# Reading a protein interface, one mutation at a time

Target sequence, an HTH arsR-type domain-containing protein: MNYESYAVKLKTITDPKRMKIIDLLSCGEMCACDILVHFDFTQPTLSHHMKILENAGFVEVMKKGKWHHYSLNQDELKVFMTEFNQLFFNSDNCICQKNNV

Starting binder sequence, an 83-residue minibinder: GLPSKEEMKQMVMTELGFSEDDALQVAELGQDIYYNEDFTEEEVDSAVDTMAEFVFDEEYSEEQLEGVKEILRNVVRLKKAAQ

The predicted pose of the binder on its target:
């Protein structure tokens, strides 16, 4: 596990507005206009949050004509959840790799 | 105080040479920064770069984009001063 890159992913989802975006996208692909109905901010702010989520690997972006559409990156989410589980519950592969058990 | 959305739009158009539609996007971000979001100045800079890539209809010089960044950094400073 790369702790630095994983910590960046974790920090991405600590923002409550980005958590809500992920929750909305769990229902399926959405256009920016449909996401914005759920928030008090505007398209430039949504684009900022979506860029952060895309860079962290949580969201895929597609431009359909004039409008951006967003969906969760399911393959990356599976990796993220597996690594999160291993952080807490993978004692057999802990970083203390010595023959002095 | 914070300029109104229309005042900020007009300032971005007249002082920085932005189109009306793109200046409106800057003014909307300024309102969000002050009322609805908790941006750092570093996040302002990255949000402006994202607008330049994905939101603005036109292309702008680095000097024009730096002008927008400074306007929005001042919004962050105004919000902090009001707290």
């Amino acid at each position: 596990m790369n702790y630095e890159s994983y910590a960046v992913k974790l920090k991405t989802i600590t923002d409550p507005k980005r958590m809500k975006i992920i929750d909305l996208l769990s229902c399926g692909e959405m256009c920016a206009c449909d996401i914005l109905v759920h928030f008090d901010f505007t398209q430039p702010t949504l684009s900022h949050h979506m860029k952060i989520l895309e860079n962290a690997g949580f969201v895929e972006v597609m431009k359909k004509g004039k409008w951006h559409h967003y969906s969760l990156n399911q393959d990356e989410l599976k990796v993220f959840m597996t690594e999160f589980n291993q952080l807490f519950f993978n004692s057999d592969n802990c970083i203390c790799q010595k023959n002095n058990v | 105080g914070l300029p109104s959305k229309e005042e900020m739009k007009q300032m971005v158009m007249t002082e920085l040479g932005f189109s009306e539609d793109d200046a409106l996007q800057v003014a909307e971000l300024g309102q969000d920064i002050y009322y609805n979001e908790d941006f750092t100045e570093e996040e302002v800079d990255s949000a402006v770069d994202t607008m330049a890539e994905f939101v603005f209809d036109e292309e702008y010089s680095e000097e024009q984009l730096e002008g927008v960044k400074e306007i929005l950094r001042n919004v962050v400073r105004l919000k902090k001063a009001a707290q």

## The site

The binder lies against one face of the target. The target contributes Lys17 from one helix, the loop residues Asp40, Phe41 and Thr42, a helix running from Gln43 through Pro44, Thr45, Ser47, His48, His49 and Lys51 to Glu54, and His68 from a strand. The binder answers with its second helix (Gln25 to Asn36), a connecting loop (Glu37 to Phe39) and its third helix (Glu43 to Val55).

Every structure and every outcome here is computed by a model; nothing has been measured in a laboratory. Each trial changes the running best, the strongest design so far by prediction.

## From Pro44 to Lys51

Trial 1. How does changing glutamine 25 to isoleucine together with phenylalanine 39 to valine alter the way the binder recognises the target?

Result: Predicted recognition worsens by a large margin, and the running best stays as it is. In the starting design, the binder's Gln25 rests on the target's Pro44 and its Phe39 covers the target's His48. The model cannot place the double mutant reliably, so there are no new contacts to read. Valine is smaller than phenylalanine and has no ring, which may weaken the cover over His48, but the pair does not show which mutation does the harm.

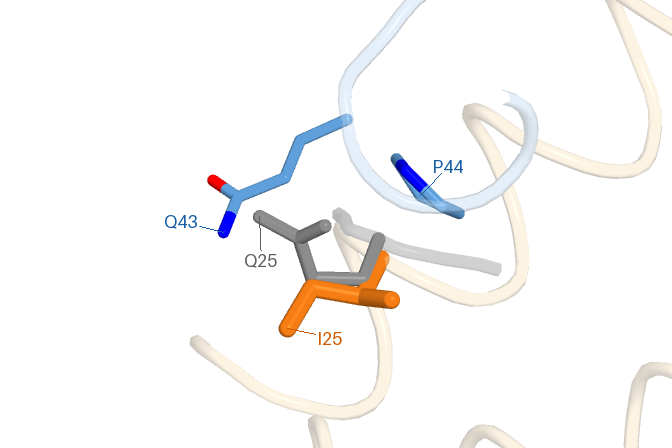
Glutamine 25 to isoleucine, with the old side chain in gray, the new one in orange and the target's Gln43 and Pro44 in blue. Here and below, any dashes link polar atoms that lie close in one sampled model; the text follows the consensus of the predictions, so the two can differ.

Trial 2. I need a binder at least as good as the running best. Does the variant with serine 46 to alanine and phenylalanine 54 to glutamate clear that bar?

Result: Yes, it is predicted to surpass it, and it becomes the running best. Ser46 has only a marginal contact with the target's His48, and Ala46 has none that lasts. Phe54 lies against the target's Lys51 and His68. Glu54 keeps the contact with His68 and adds a salt bridge to Lys51, although it also sits near the target's own Glu54, a like charge. Pairing opposite charges plausibly helps, but the two mutations arrive together and the gain cannot be assigned to either.

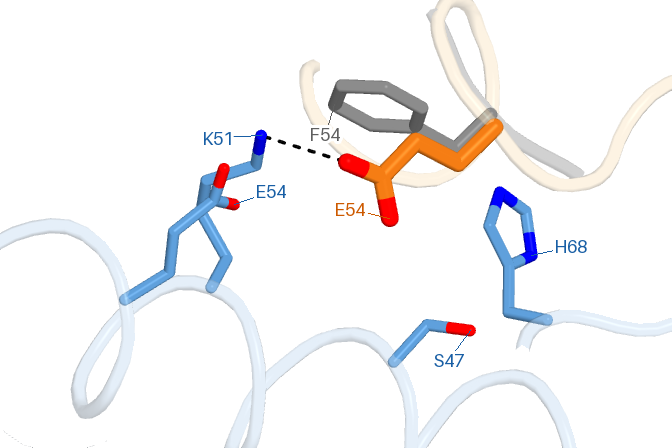
Phenylalanine 54 to glutamate, with the target's Ser47, Lys51, Glu54 and His68.

## The loop at Thr42 and its neighbours

Trial 3. Is the binding of the binder to the target lower or higher after aspartate 32 to glutamate?

Result: Lower, by prediction, so the mutation is not carried forward. Asp32 hydrogen-bonds to the side chains of the target's Thr42 and Thr45 and to the backbone of Thr42, while packing against Phe41 and both threonines. Glu32 keeps the hydrogen bonds but no longer packs against Thr45. On the third helix, Ala47 loses His48, and Thr50 loses Ser47 and Lys51. The charge is unchanged, so the likely problem is the longer side chain.

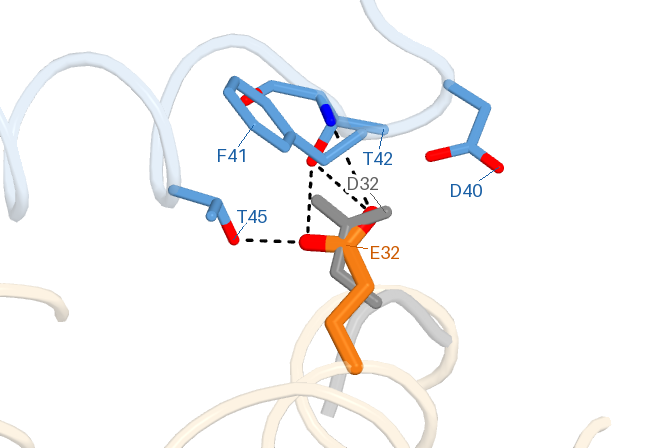
Aspartate 32 to glutamate, with the target's Asp40, Phe41, Thr42 and Thr45.

Trial 4. How does glutamine 25 to tyrosine alter the way the binder recognises the target?

Result: Recognition is predicted to improve, and this variant becomes the running best. In the previous best, Gln25 has only slight contact with the target's Gln43 and Pro44. Tyr25 settles firmly against Pro44. A likely reason is that an aromatic ring offers a broad surface to a proline, which a flexible polar chain does not.

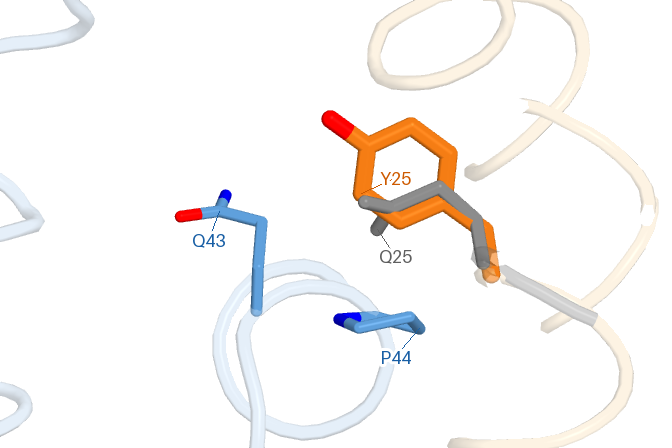
Glutamine 25 to tyrosine, with the target's Gln43 and Pro44.

Trial 5. I need a binder at least as good as the running best. Does the asparagine 36 to tyrosine variant clear that bar?

Result: Yes, it is predicted to match it, though without a gain, so Asn36 stays. Asn36 makes two hydrogen bonds: its backbone to the target's Lys17, and its side chain to the backbone of Asp40. Tyr36 has neither and packs against Asp40 instead. The larger contact surface may roughly repay the lost hydrogen bonds.

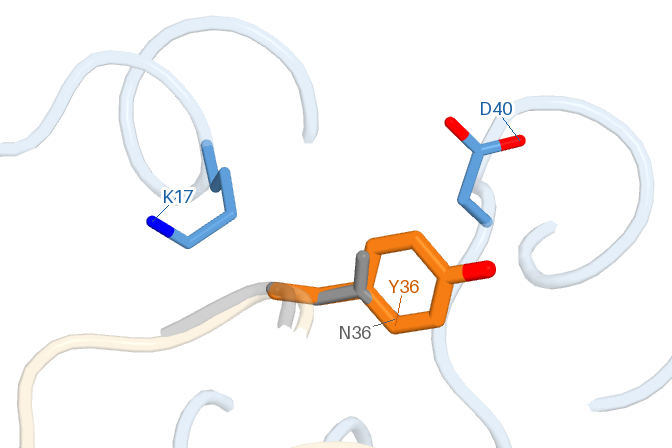
Asparagine 36 to tyrosine, with the target's Lys17 and Asp40.

Trial 6. Is the binding of the binder to the target lower or higher after aspartate 32 to glycine?

Result: Much lower, by prediction, and the running best is unchanged. Gly32 has no side chain, so the whole set of contacts with the target's Phe41, Thr42 and Thr45 disappears. Glu28 picks up a hydrogen bond to Thr42, but Asn36 loses Lys17, Ala47 loses His48 and Thr50 loses Ser47. The inference is that the threonines need a polar, charged partner here.

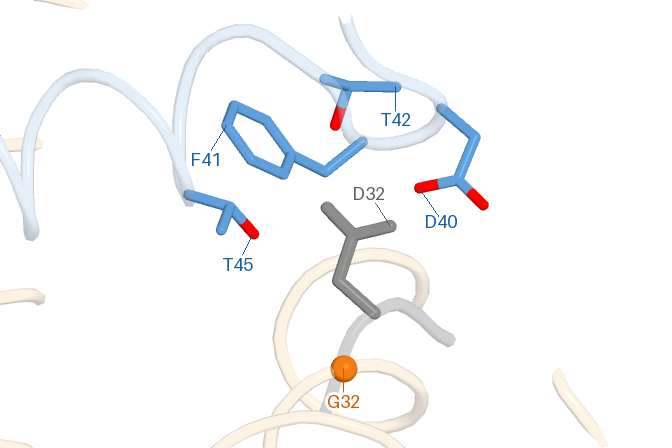
Aspartate 32 to glycine, with the target's Asp40, Phe41, Thr42 and Thr45.

Trial 7. How does glutamate 28 to histidine alter the way the binder recognises the target?

Result: Recognition is predicted to worsen, and Glu28 is kept. Glu28 packs against the target's Thr42. His28 does the same and adds a hydrogen bond to the backbone of Asp40, which looks like progress. Its neighbour Asp32, however, loses its packing on Phe41 and its hydrogen bonds to Thr42. A plausible reading is that the bulkier ring disturbs the more valuable contacts beside it.

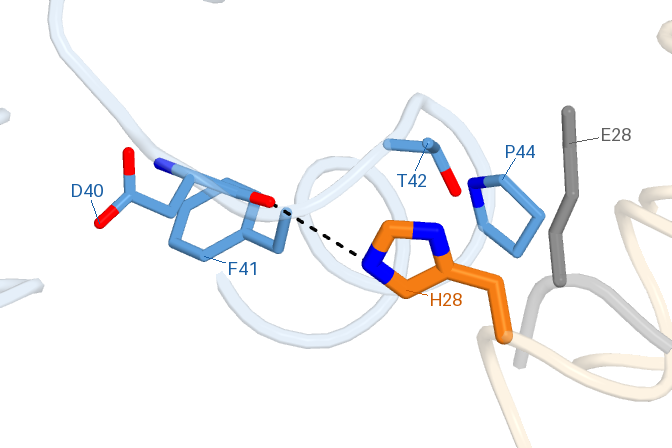
Glutamate 28 to histidine, with the target's Asp40, Phe41, Thr42 and Pro44.

Trial 8. I need a binder at least as good as the running best. Does the variant with glutamate 28 to proline and glutamate 54 to arginine clear that bar?

Result: No, it is predicted to fall far short, and neither mutation is kept. Pro28 still touches the target's Thr42. Arg54 reverses the charges: it now pairs with the target's Glu54 but sits close to Lys51, the former salt-bridge partner, while still packing on His68. Thr50 also loses Lys51. Proline generally fits poorly inside a helix, and that may matter as much as the charge swap; the pair leaves this open.

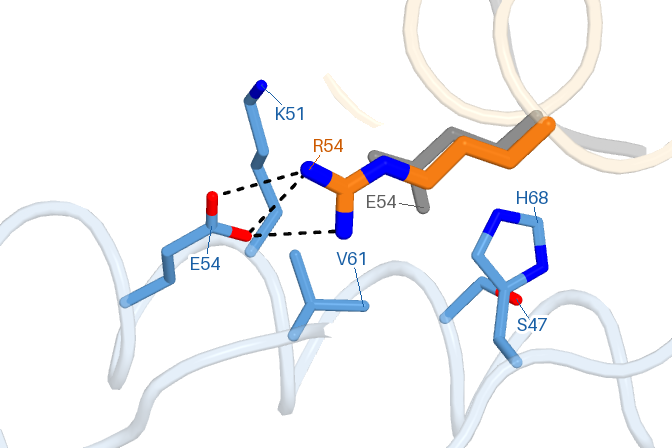
Glutamate 54 to arginine, with the target's Ser47, Lys51, Glu54, Val61 and His68.

## The end of helix 3 and the edge by Asp40

Trial 9. Is the binding of the binder to the target lower or higher after phenylalanine 56 to leucine?

Result: Higher, by prediction, and this variant becomes the running best. Residue 56 lies in the loop after the third helix and has no lasting contact with the target before or after. The change appears next door, where the binder's Val55 now packs against the target's Gln43 and Pro44. The smaller leucine may let Val55 settle there, but the contacts do not prove it.

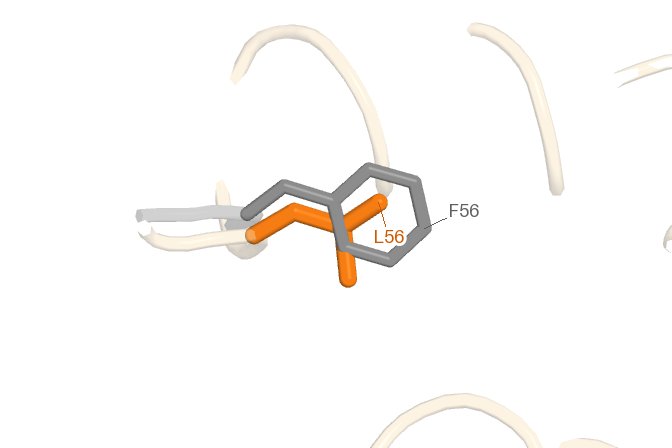
Phenylalanine 56 to leucine, with no target residue close enough to be drawn.

Trial 10. How does asparagine 36 to tyrosine, now tried on the newer running best, alter the way the binder recognises the target?

Result: Recognition is predicted to be essentially unchanged, and Asn36 stays. As before, a side-chain hydrogen bond to the backbone of the target's Asp40 gives way to packing against that residue. Glu37 also comes near the target's Asp15, a like charge. The two kinds of contact again seem to be worth about the same.

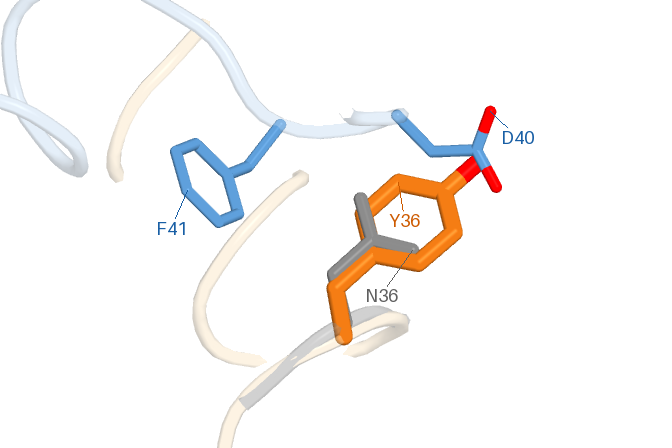
Asparagine 36 to tyrosine in the newer design, with the target's Asp40 and Phe41.

Trial 11. I need a binder at least as good as the running best. Does the variant with alanine 47 to phenylalanine and threonine 50 to serine clear that bar?

Result: No, it is predicted to fall far short, and the running best stands. Ala47 packs against the target's His48, and Thr50 against Ser47 and Lys51. The model finds no dependable placement for the double mutant, so its contacts cannot be read. Phenylalanine is much larger than alanine and may not fit so close to the target, but the pair does not isolate that effect.

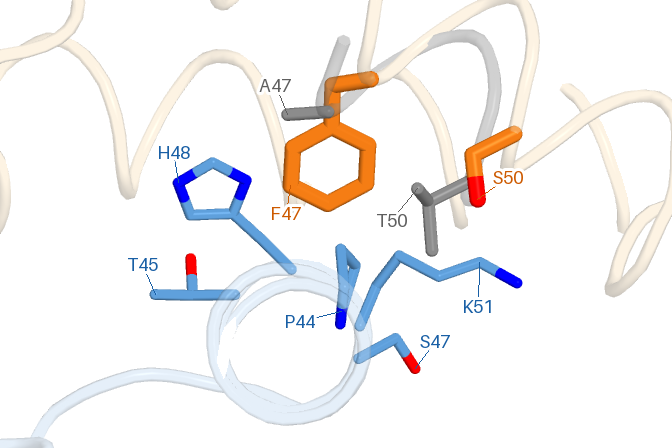
Alanine 47 to phenylalanine and threonine 50 to serine, with the target's Pro44, Thr45, Ser47, His48 and Lys51.

## Acidic side chains facing Thr42 and Lys17

Trial 12. Is the binding of the binder to the target lower or higher after glutamate 28 to glutamine?

Result: Much lower, by prediction, so Glu28 remains. Gln28 is nearly the same size but uncharged, and it keeps only a trace of the contact with the target's Thr42. Tyr25 shifts onto Thr42 and hydrogen-bonds to the backbone of Gln43, Asp32 loses its packing on Thr42 and Thr45, and Ala47 loses His48. The negative charge seems to matter, yet Glu28 has no charged partner among its contacts, so the size of the drop is not fully explained.

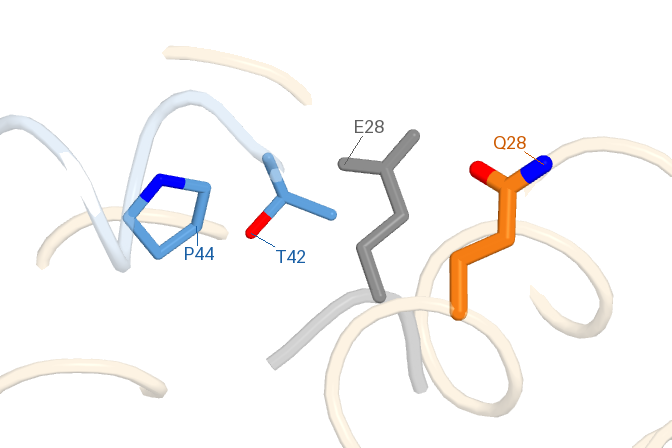
Glutamate 28 to glutamine, with the target's Thr42 and Pro44.

Trial 13. How does glutamate 37 to tryptophan alter the way the binder recognises the target?

Result: Recognition is predicted to worsen greatly, and the mutation is dropped. Glu37 forms a salt bridge with the target's Lys17, hydrogen-bonds to His49 and packs on Thr45. Trp37 keeps the hydrogen bond and spreads over Asp15, Lys17, Phe41 and His49, but loses the salt bridge and Thr45. More surface does not mean a better fit; the side chain is probably too bulky here.

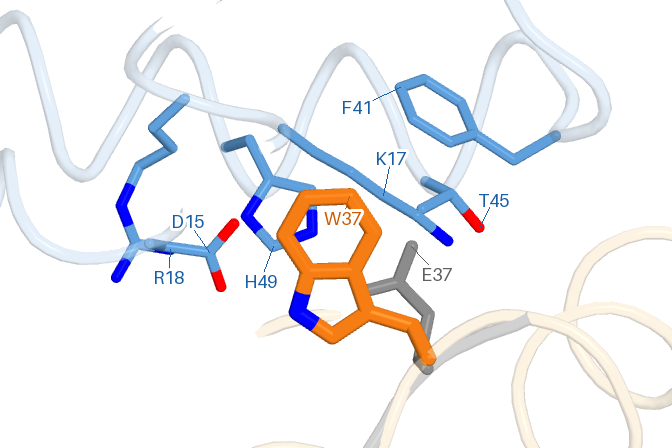
Glutamate 37 to tryptophan, with the target's Asp15, Lys17, Arg18, Phe41, Thr45 and His49.

Trial 14. I need a binder at least as good as the running best. Does the variant with aspartate 32 to glutamate and alanine 47 to tyrosine clear that bar?

Result: No, it is predicted to fall far short, and neither mutation is carried forward. Asp32 holds the target's Thr42 and Thr45, and Ala47 packs on His48. No trustworthy placement emerges for the variant, so its new contacts are unknown. Glutamate 32 alone is already predicted to be worse in an earlier background, and the bulk of Tyr47 may add to the damage, but its share is not isolated.

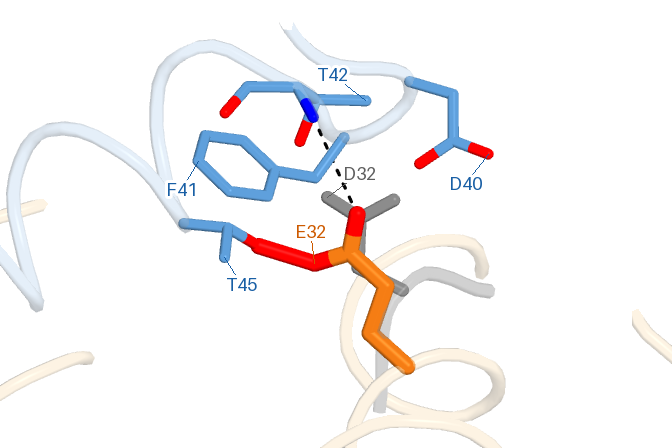
Aspartate 32 to glutamate, with the target's Asp40, Phe41, Thr42 and Thr45.

## Helix 3 and the connecting loop

Trial 15. Is the binding of the binder to the target lower or higher after valine 55 to tyrosine?

Result: Much lower, by prediction, and Val55 stays. Val55 packs against the target's Gln43 and Pro44. Tyr55 packs on Gln43, Ser47 and His68 and hydrogen-bonds to all three, but gives up Pro44. On contacts alone it looks richer, so they do not explain the loss. Tyrosine's size may strain the fit.

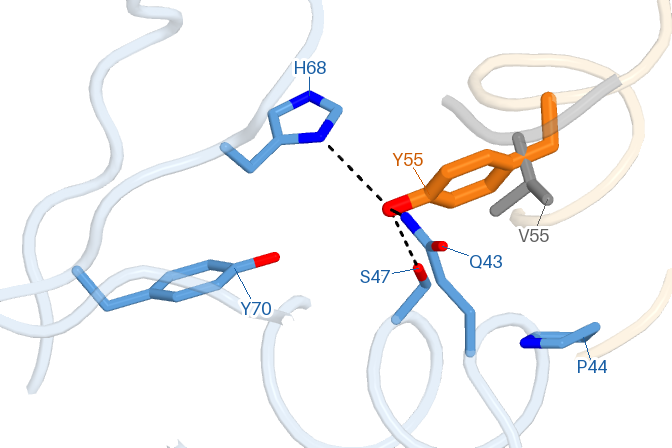
Valine 55 to tyrosine, with the target's Gln43, Pro44, Ser47, His68 and Tyr70.

Trial 16. How does glutamate 37 to glutamine alter the way the binder recognises the target?

Result: Recognition is predicted to stay about the same, and the running best keeps Glu37. Gln37 loses the salt bridge with the target's Lys17 but still packs on Lys17 and Thr45 and hydrogen-bonds to His49. Nearby, Asn36 hydrogen-bonds to Asp40 and packs on Phe41, and Glu43 hydrogen-bonds to His48. A polar side chain of similar size seems able to stand in for the charged one.

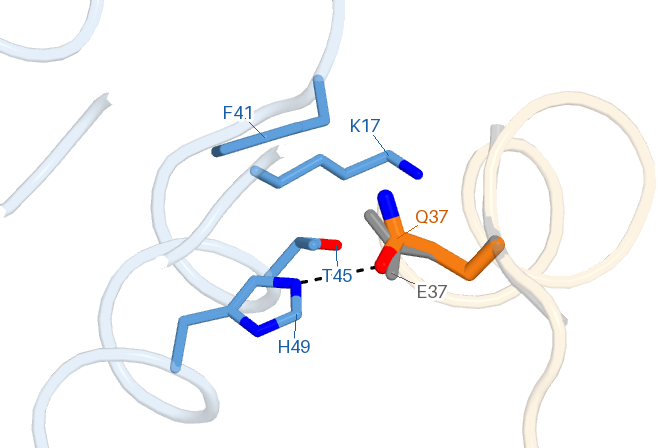
Glutamate 37 to glutamine, with the target's Lys17, Phe41, Thr45 and His49.

Trial 17. I need a binder at least as good as the running best. Does the glutamate 37 to arginine variant clear that bar?

Result: No, it is predicted to fall far short, and the mutation is not kept. Arg37 has no lasting contact with the target, so the links to Lys17, Thr45 and His49 all go. The likely reason is repulsion: arginine brings a positive charge to a place where the target already presents the positive Lys17.

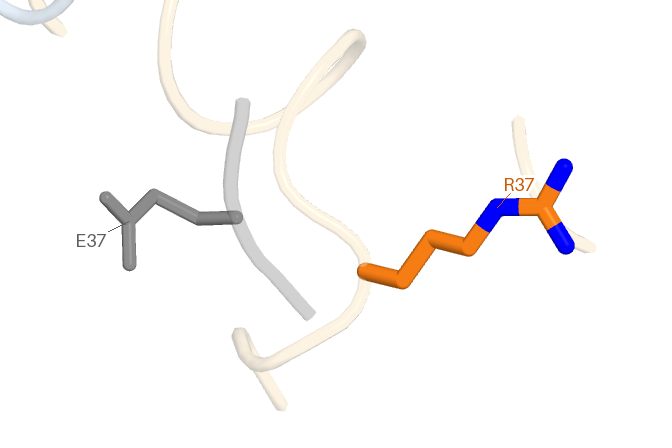
Glutamate 37 to arginine, with the old binder laid onto the new pose and no target residue close enough to be drawn.

Trial 18. Is the binding of the binder to the target lower or higher after threonine 50 to asparagine?

Result: Neither, by prediction; it is essentially the same, and Thr50 stays. Thr50 packs on the target's Ser47 and Lys51. Asn50 still packs on Lys51 and exchanges its packing on Ser47 for hydrogen bonds to that residue's side chain and backbone. Both side chains are small and polar, which may be why either is accepted.

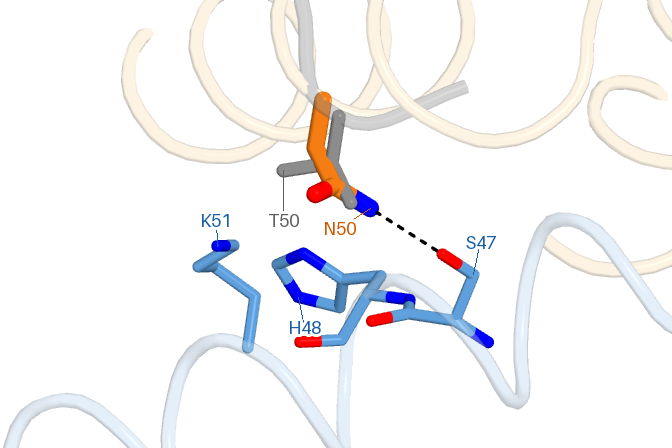
Threonine 50 to asparagine, with the target's Ser47, His48 and Lys51.

Trial 19. How does changing leucine 29 to phenylalanine together with alanine 47 to tryptophan alter the way the binder recognises the target?

Result: Recognition is predicted to worsen greatly, and the running best stands. Phe29 packs on the target's Pro44, as Leu29 does. Trp47 keeps His48 and adds packing on Pro44 and a hydrogen bond to its backbone. Elsewhere, Glu28 moves from Thr42 to Pro44, Glu37 loses its hydrogen bond to His49, and Thr50 loses Ser47. The added bulk may push neighbours out of place, but the pair hides which residue is responsible.

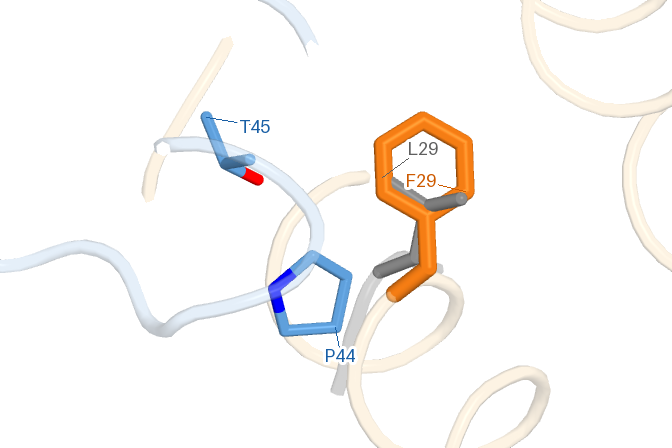
Leucine 29 to phenylalanine, with the target's Pro44 and Thr45.

## The best design

The overall best is the variant from trial 9. It carries glutamine 25 to tyrosine, serine 46 to alanine, phenylalanine 54 to glutamate and phenylalanine 56 to leucine, and is predicted to be far better than the starting design.

Final binder sequence: GLPSKEEMKQMVMTELGFSEDDALYVAELGQDIYYNEDFTEEEVDAAVDTMAEEVLDEEYSEEQLEGVKEILRNVVRLKKAAQ

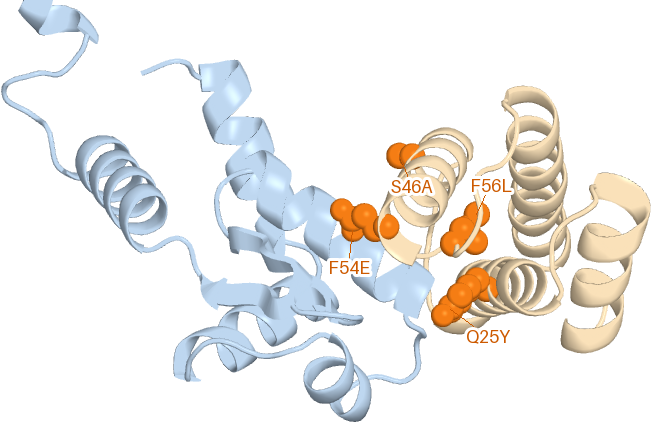
The whole final complex, with the target in pale blue, the binder in pale orange and the side chains that differ from the start as orange spheres.

## What this target wants from a binder

The predictions favor an acidic centre on the second helix. Asp32 is the clearest case: it holds the target's Thr42 and Thr45, glutamate is worse and glycine far worse. Glu28 should also stay, since both histidine and glutamine lose ground, even though its own contacts are modest.

Around the target's Pro44, they favor apolar or aromatic cover. Tyr25 is a gain over glutamine, and Leu29, Met51 and Val55 pack there too. Tyrosine is far too costly at 55, phenylalanine at 29 is tried only alongside another mutation, and Met51 is never varied.

Facing the target's Lys17 and His49, position 37 wants a polar side chain of moderate size. Glutamate and glutamine do equally well, while tryptophan and arginine should be avoided. Position 36 is tolerant, accepting asparagine or tyrosine.

Against the target's His48, Phe39 and the small Ala47 are the safe choices. Every large aromatic tried at 47 accompanies a poor result, but always with a second mutation, so the warning is strong rather than proven. Position 50 accepts threonine or asparagine. Near the target's Lys51, Glu54 offers an opposite charge and belongs to a winning pair, though its own share is unknown.

The broadest lesson is that extra contacts are not enough. Tryptophan at 37 and tyrosine at 55 both touch more of the target and are still predicted to be far worse, whereas leucine 56 touches nothing and is predicted to help.